# A Minibinder Against a Sphingomonas DUF6894 Protein

The starting design is a helical minibinder of 70 residues, set against a DUF6894 family protein from an unclassified Sphingomonas.

Starting design: SIEEQQALAKRLLEAVNRGIREGKSAEEVVEELRREYPIEELIAAFERIVRQYPHMKKIREVLEALRRAA

Target: MQRFFIHVWNGTGFVPDEEGQELPGPEAAVETAIDSVRSIVSEDARYGLIDLDGRVRVDDARGQTVAELAFRDAFTLRLEGDGS

Folding the sequences together gives this model.
Amino acid sequence: MQRFFIHVWNGTGFVPDEEGQELPGPEAAVETAIDSVRSIVSEDARYGLIDLDGRVRVDDARGQTVAELAFRDAFTLRLEGDGS
Amino acid sequence: SIEEQQALAKRLLEAVNRGIREGKSAEEVVEELRREYPIEELIAAFERIVRQYPHMKKIREVLEALRRAA
Repeated sequence: MQRFFIHVWNGTGFVPDEEGQELPGPEAAVETAIDSVRSIVSEDARYGLIDLDGRVRVDDARGQTVAELAFRDAFTLRLEGDGS
Repeated sequence: SIEEQQALAKRLLEAVNRGIREGKSAEEVVEELRREYPIEELIAAFERIVRQYPHMKKIREVLEALRRAA
């Protein structure tokens, strides 16, 4: 178990993770971050907003960045009529 | 409006993070927030925030403390 911090930037600002959480390793931390991005976007979507202008950064307890993902990277998008 | 909900969520998340940095209990965070917001509004907002940020455990603790104070 290692401590990881999942920091979020969405279109309205920065939401740091001050607590962190214990996870088995960096792969589990990345999966947790992806789940959180999906939760953030899905909750806004219930109210009519799909906002993919954001990113998430996973840091370890030493402050090293383990991964950084755009919100878009958590989804597969199908946009009928886009550019057609 | 979604913009108003997002702005409130931002302020509430900032308060939770400040509480973590200052070593405050969930109850202390609740008492500070109740000075500015009706408790029913806080409960609704924290229910949404818990769903959005499942990785931030302090949020759930604050929601539980809000429910006890209601």

Helix 1 of the binder lies along a target loop, touching V15, P16, E18 and E19. Helix 3 meets the target helix bearing I40, E43, D44 and Y47, and the binder loop that follows reaches both this helix and a target strand. All structures and outcomes here come from computer prediction, with no laboratory measurement. Each mutant is made from, and compared with, the current lead, initially the starting design.

## Helix 3 and the interface flanks

Q52L changes a helix 3 glutamine that rests against target I40 and E43 and hydrogen-bonds to the I40 backbone and D44. The mutation confers diminished predicted binding. Leucine keeps the packing but loses the hydrogen bonds, which probably matter more than a new salt bridge from binder R48 to target D44.

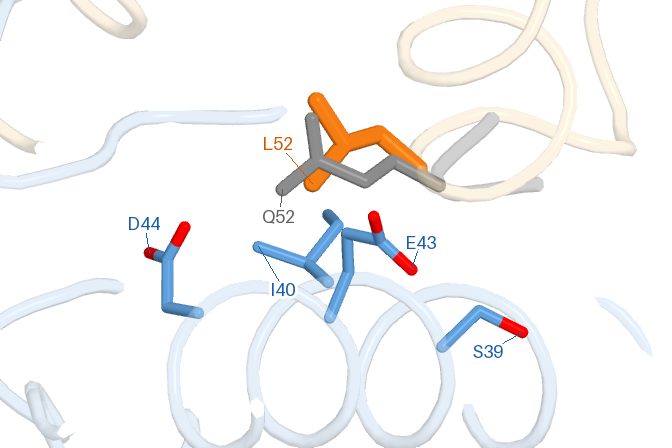
Q52L near target I40, E43 and D44, with the old side chain gray, the new one orange and target residues blue. The close-ups each come from a single predicted structure, whose polar contacts are dashed; the text counts only contacts that most of the models share.

K57H alters a helix 4 residue whose backbone hydrogen-bonds to target E19. Predicted affinity is compromised. The bond survives, so the contacts offer no explanation, though lysine's positive charge may suit this acidic neighborhood.

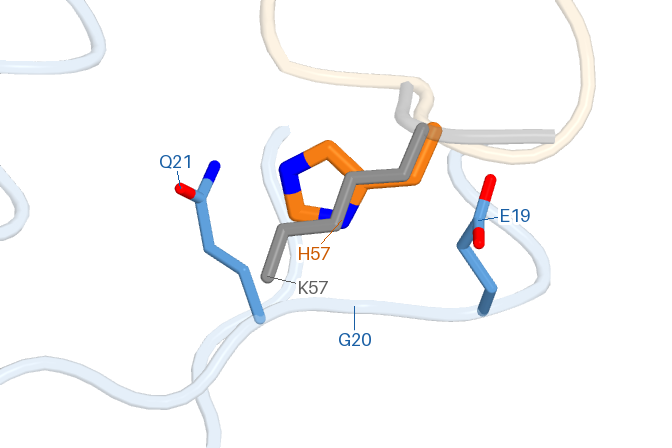
K57H beside target E19, G20 and Q21.

L13E replaces a helix 1 leucine lying against target V15. This mutant is dropped, as it is predicted to bind far worse. Glutamate still reaches the valine, but placing a charge against a nonpolar side chain is probably costly.

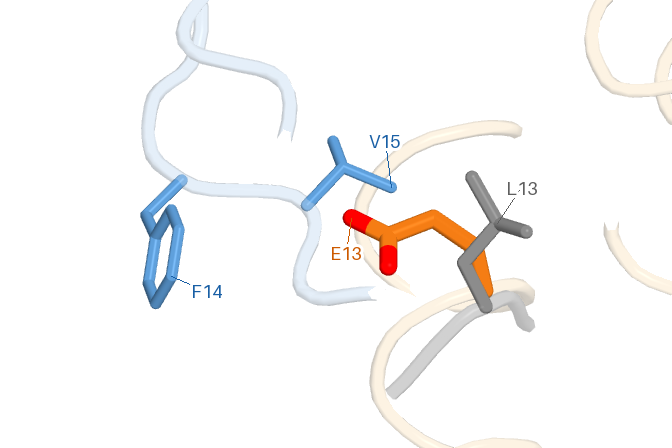
L13E beside target F14 and V15.

## The loop after helix 3 and its surroundings

Y53V shrinks a loop tyrosine nestled among target V8, V15 and I40. The change is strongly destabilizing for the modelled complex. Valine makes no lasting target contact, apparently too short to reach this hydrophobic patch.

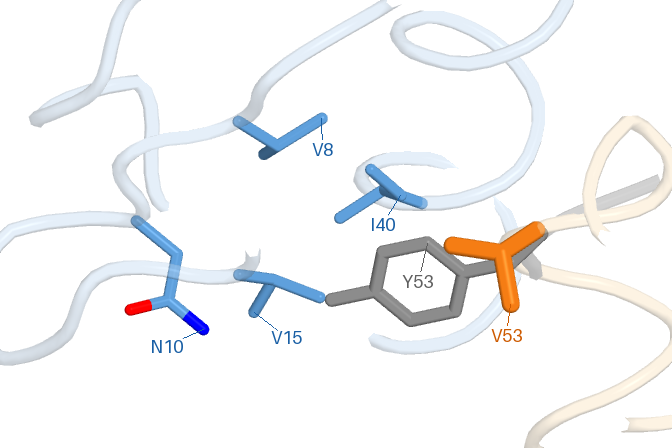
Y53V with target V8, N10, V15 and I40.

Y53F removes only the hydroxyl from the same tyrosine. The effect on predicted binding is a large reduction. Phenylalanine touches the same hydrophobic residues, which suggests that the hydroxyl matters too, perhaps through nearby target N10.

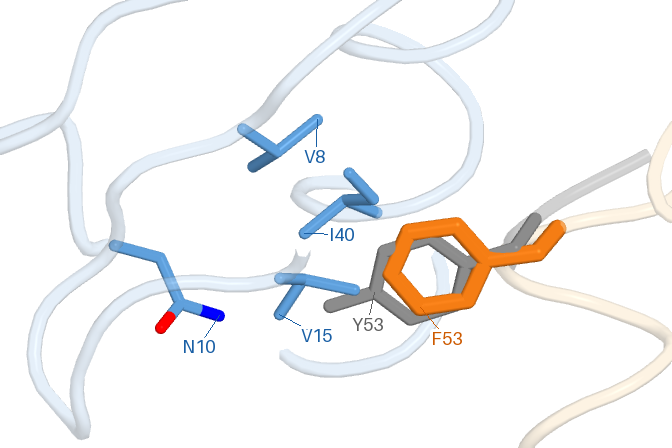
Y53F with target V8, N10, V15 and I40.

M56L changes a loop methionine that only grazes target V15, P16, D17 and E19. It confers improved predicted binding, and the mutant becomes the current lead. Leucine settles against target D17. Binder Q52 gains a backbone-to-backbone hydrogen bond with target I40, while binder N17 and K57 lose their bonds to the target. The less flexible leucine may help seat the loop.

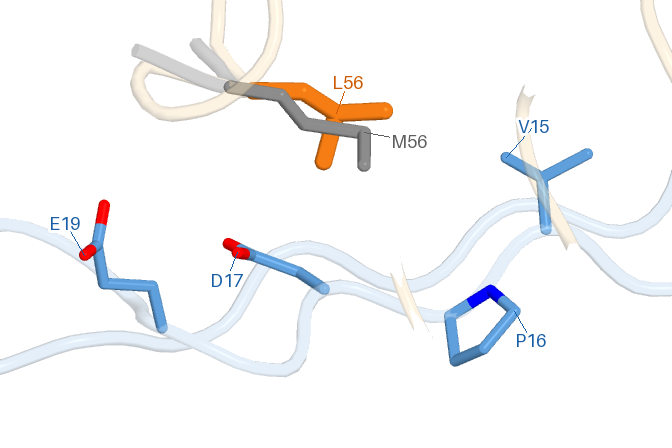
M56L near target V15, P16, D17 and E19.

R48F replaces a helix 3 arginine that now only brushes target E43 and Y47. Expected affinity falls. Phenylalanine leans on the target tyrosine, but this probably cannot make up for losing a positive charge near target E43 and D44.

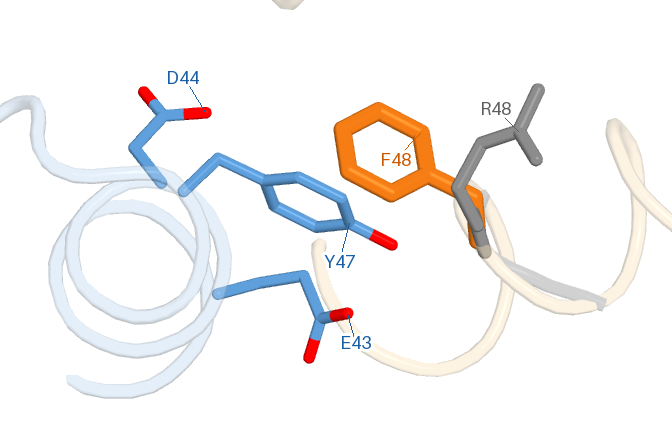
R48F near target E43, D44 and Y47.

H55Y enlarges a loop histidine that contacts target I6, D17 and S36 and hydrogen-bonds to the I6 backbone, S36 and, through its own backbone, Q21. The mutant is predicted to bind much worse and is discarded. Tyrosine still touches target I6 and S36 but makes none of these hydrogen bonds. The site seems to need histidine's compact ring and its nitrogens.

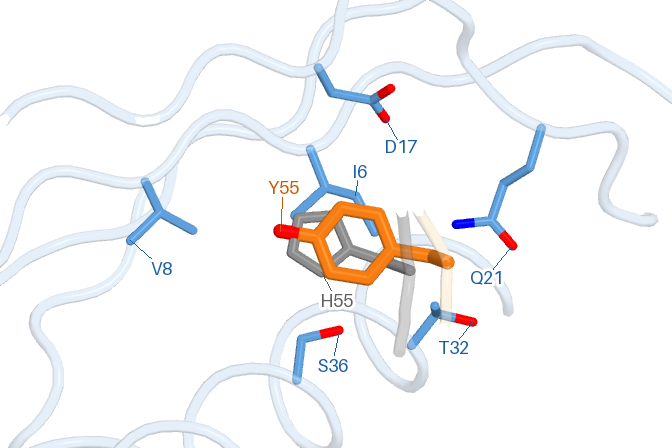
H55Y among target I6, V8, D17, Q21, T32 and S36.

## Helix 1 and the loop

I2L swaps isomers near the start of helix 1, where isoleucine touches target D44 and L49. The change is neutral for predicted binding, so isoleucine stays. Leucine contacts target Y47 and L49, suggesting that exact shape matters little here.

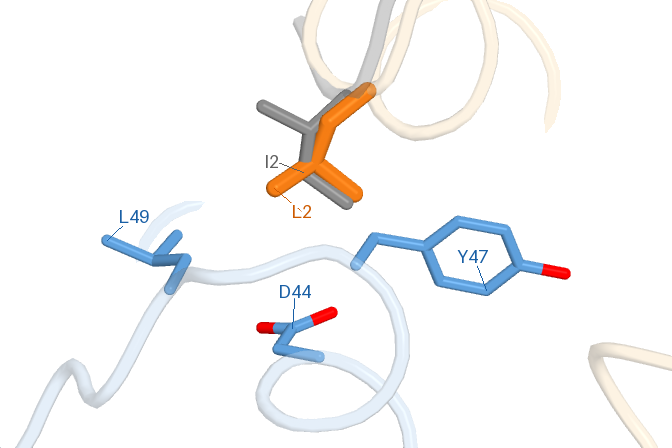
I2L near target D44, Y47 and L49.

N17P replaces a helix 1 asparagine resting against target E18. The effect is a reduction in computed binding. Proline touches target P16 instead. It lacks a backbone NH and may distort the helix, and it also gives up asparagine's polar amide.

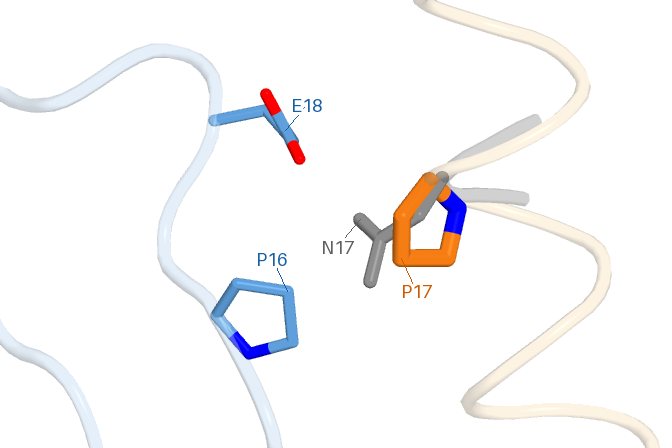
N17P beside target P16 and E18.

P54T changes a loop proline lying against target S36 and S39. It confers improved predicted binding and joins M56L in the current lead. Threonine hydrogen-bonds to target D35 and, through its backbone, to S36. The likely advantage is that it offers a hydroxyl and a backbone NH, both absent from proline, while remaining small.

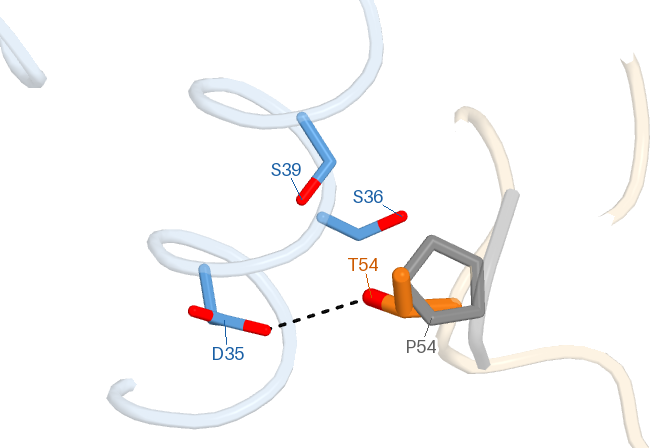
P54T beside target D35, S36 and S39.

Q5F replaces a helix 1 glutamine in only faint contact with target Y47. Predicted affinity improves, and the mutation is carried forward. Phenylalanine makes no persistent target contact, so the cause is uncertain. The benefit may be indirect, since binder R48 now rests against target Y47.

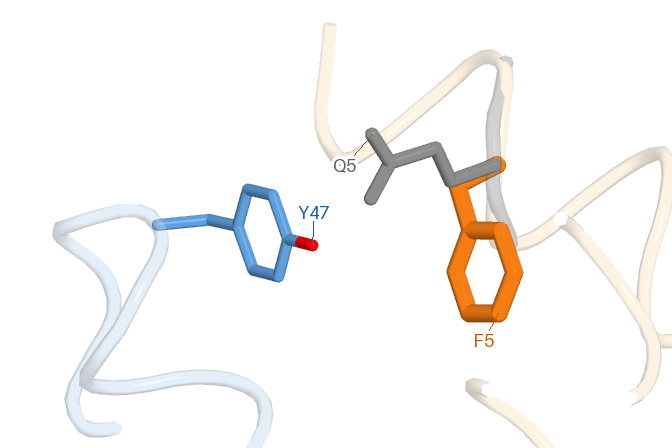
Q5F near target Y47.

## The face of helix 3

Q52R lengthens the glutamine that hydrogen-bonds to target D44 and the I40 backbone and lies against I40 and E43. The mutant is dropped, with far weaker predicted binding. Arginine keeps the packing and a backbone bond, and forms a salt bridge with target D44. However, binder Y53 loses contact with target V8, and binder T54 loses its bond to target S36. The larger side chain may displace the loop.

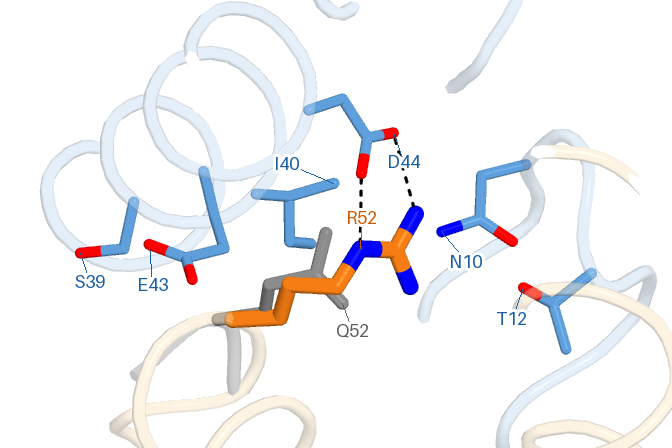
Q52R with target N10, T12, S39, I40, E43 and D44.

R48N shortens the arginine, which in the current lead lies against target E43 and Y47. The change is destabilizing for predicted binding. Asparagine holds no steady contact with the target. Taken with R48F, this suggests that both reach and positive charge are useful.

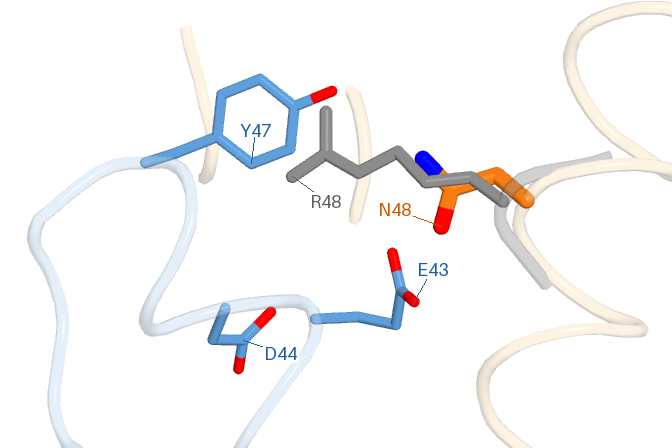
R48N near target E43, D44 and Y47.

R51I replaces a helix 3 arginine that touches target E43 and forms a salt bridge with it. The effect on modelled binding is neutral, and arginine is retained. Isoleucine keeps the contact without the salt bridge, so this ion pair appears dispensable.

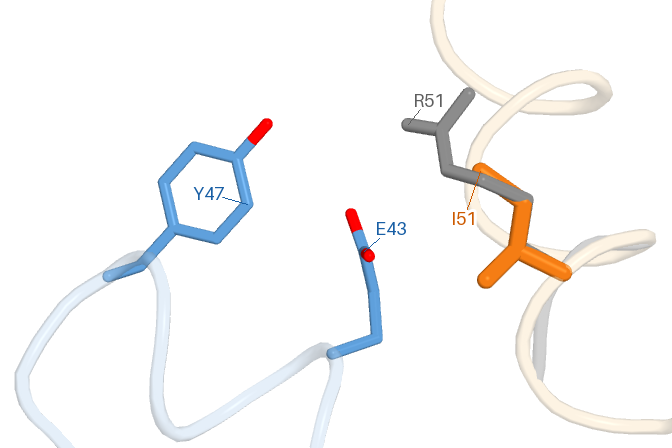
R51I near target E43 and Y47.

## Across the interface

N17Y puts an aromatic ring in place of the helix 1 asparagine beside target E18. It confers diminished predicted binding. Tyrosine keeps that contact, but binder T54 loses its backbone bond to target S36. As with proline, a small polar residue seems the better fit.

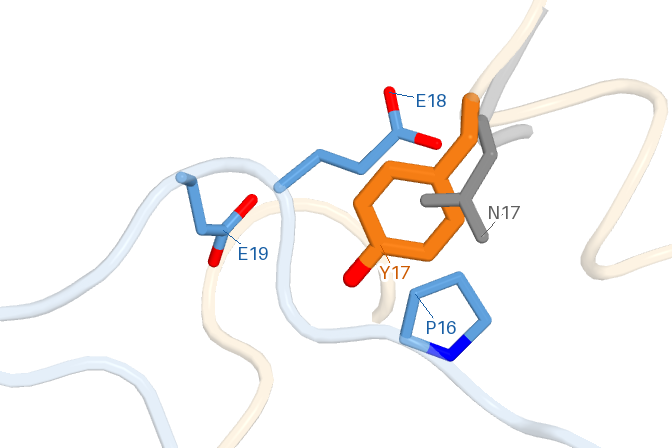
N17Y beside target P16, E18 and E19.

T54Y enlarges the loop threonine whose backbone hydrogen-bonds to target S36. Predicted affinity is severely compromised. Tyrosine loses the bond and finds no stable contact, probably because its ring cannot fit so close to the target helix.

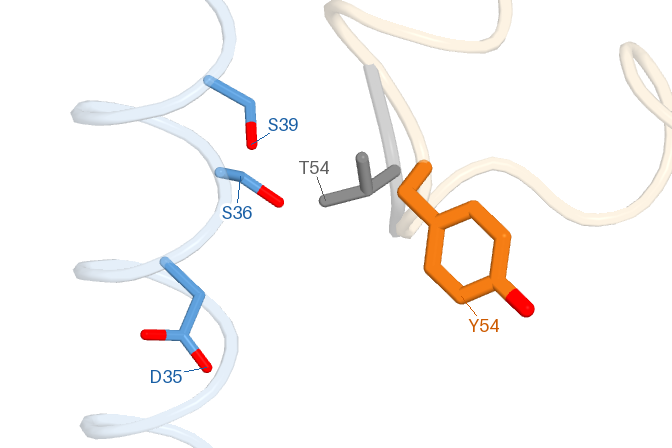
T54Y beside target D35, S36 and S39.

I2T makes the helix 1 position touching target L49 smaller and more polar. The prediction shows neither gain nor loss, and the current lead stands. Threonine keeps the contact, again suggesting a tolerant site.

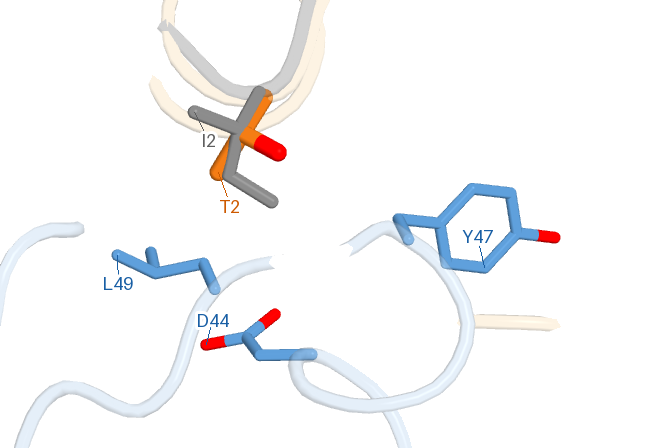
I2T near target D44, Y47 and L49.

## What the target wants

The best design combines Q5F, P54T and M56L. It is predicted to bind far better than the starting design, and its interface is modelled with confidence.

Final design: SIEEFQALAKRLLEAVNRGIREGKSAEEVVEELRREYPIEELIAAFERIVRQYTHLKKIREVLEALRRAA

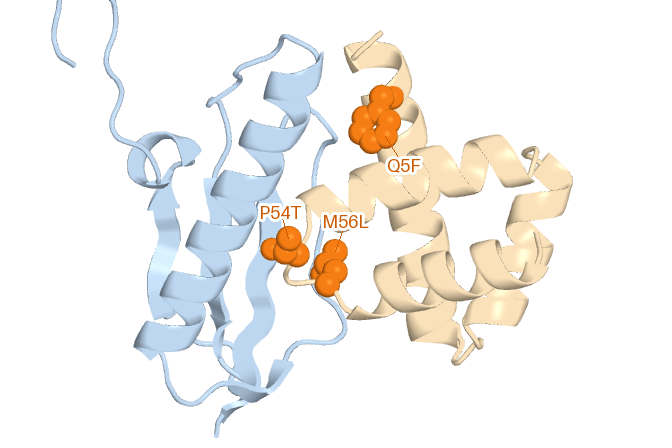
The final complex, with the target pale blue, the binder pale orange and side chains that differ from the start as orange spheres.

The predictions favor an interface built around binder positions 52 to 56. Glutamine at 52 hydrogen-bonds to target I40 and D44. Tyrosine at 53 covers target V8, V15 and I40, and in the final model hydrogen-bonds to N10. A small threonine at 54 bonds through its backbone to target S36, histidine at 55 links the target's strands and helix, and leucine at 56 rests on target D17.

Around this core, the predictions favor nonpolar leucine at binder position 13, asparagine at 17, arginine at 48 and lysine at 57. Phenylalanine at 5 is also favored, for uncertain reasons, while positions 2 and 51 tolerate the substitutions tried.

The changes to avoid are extra bulk at 52, 54 or 55, loss of the amide at 52 or the hydroxyl at 53, negative charge at 13, and proline or tyrosine at 17. Although the target surface is acidic, a new salt bridge does not guarantee better predicted binding, and preserving the loop's fit appears to matter more.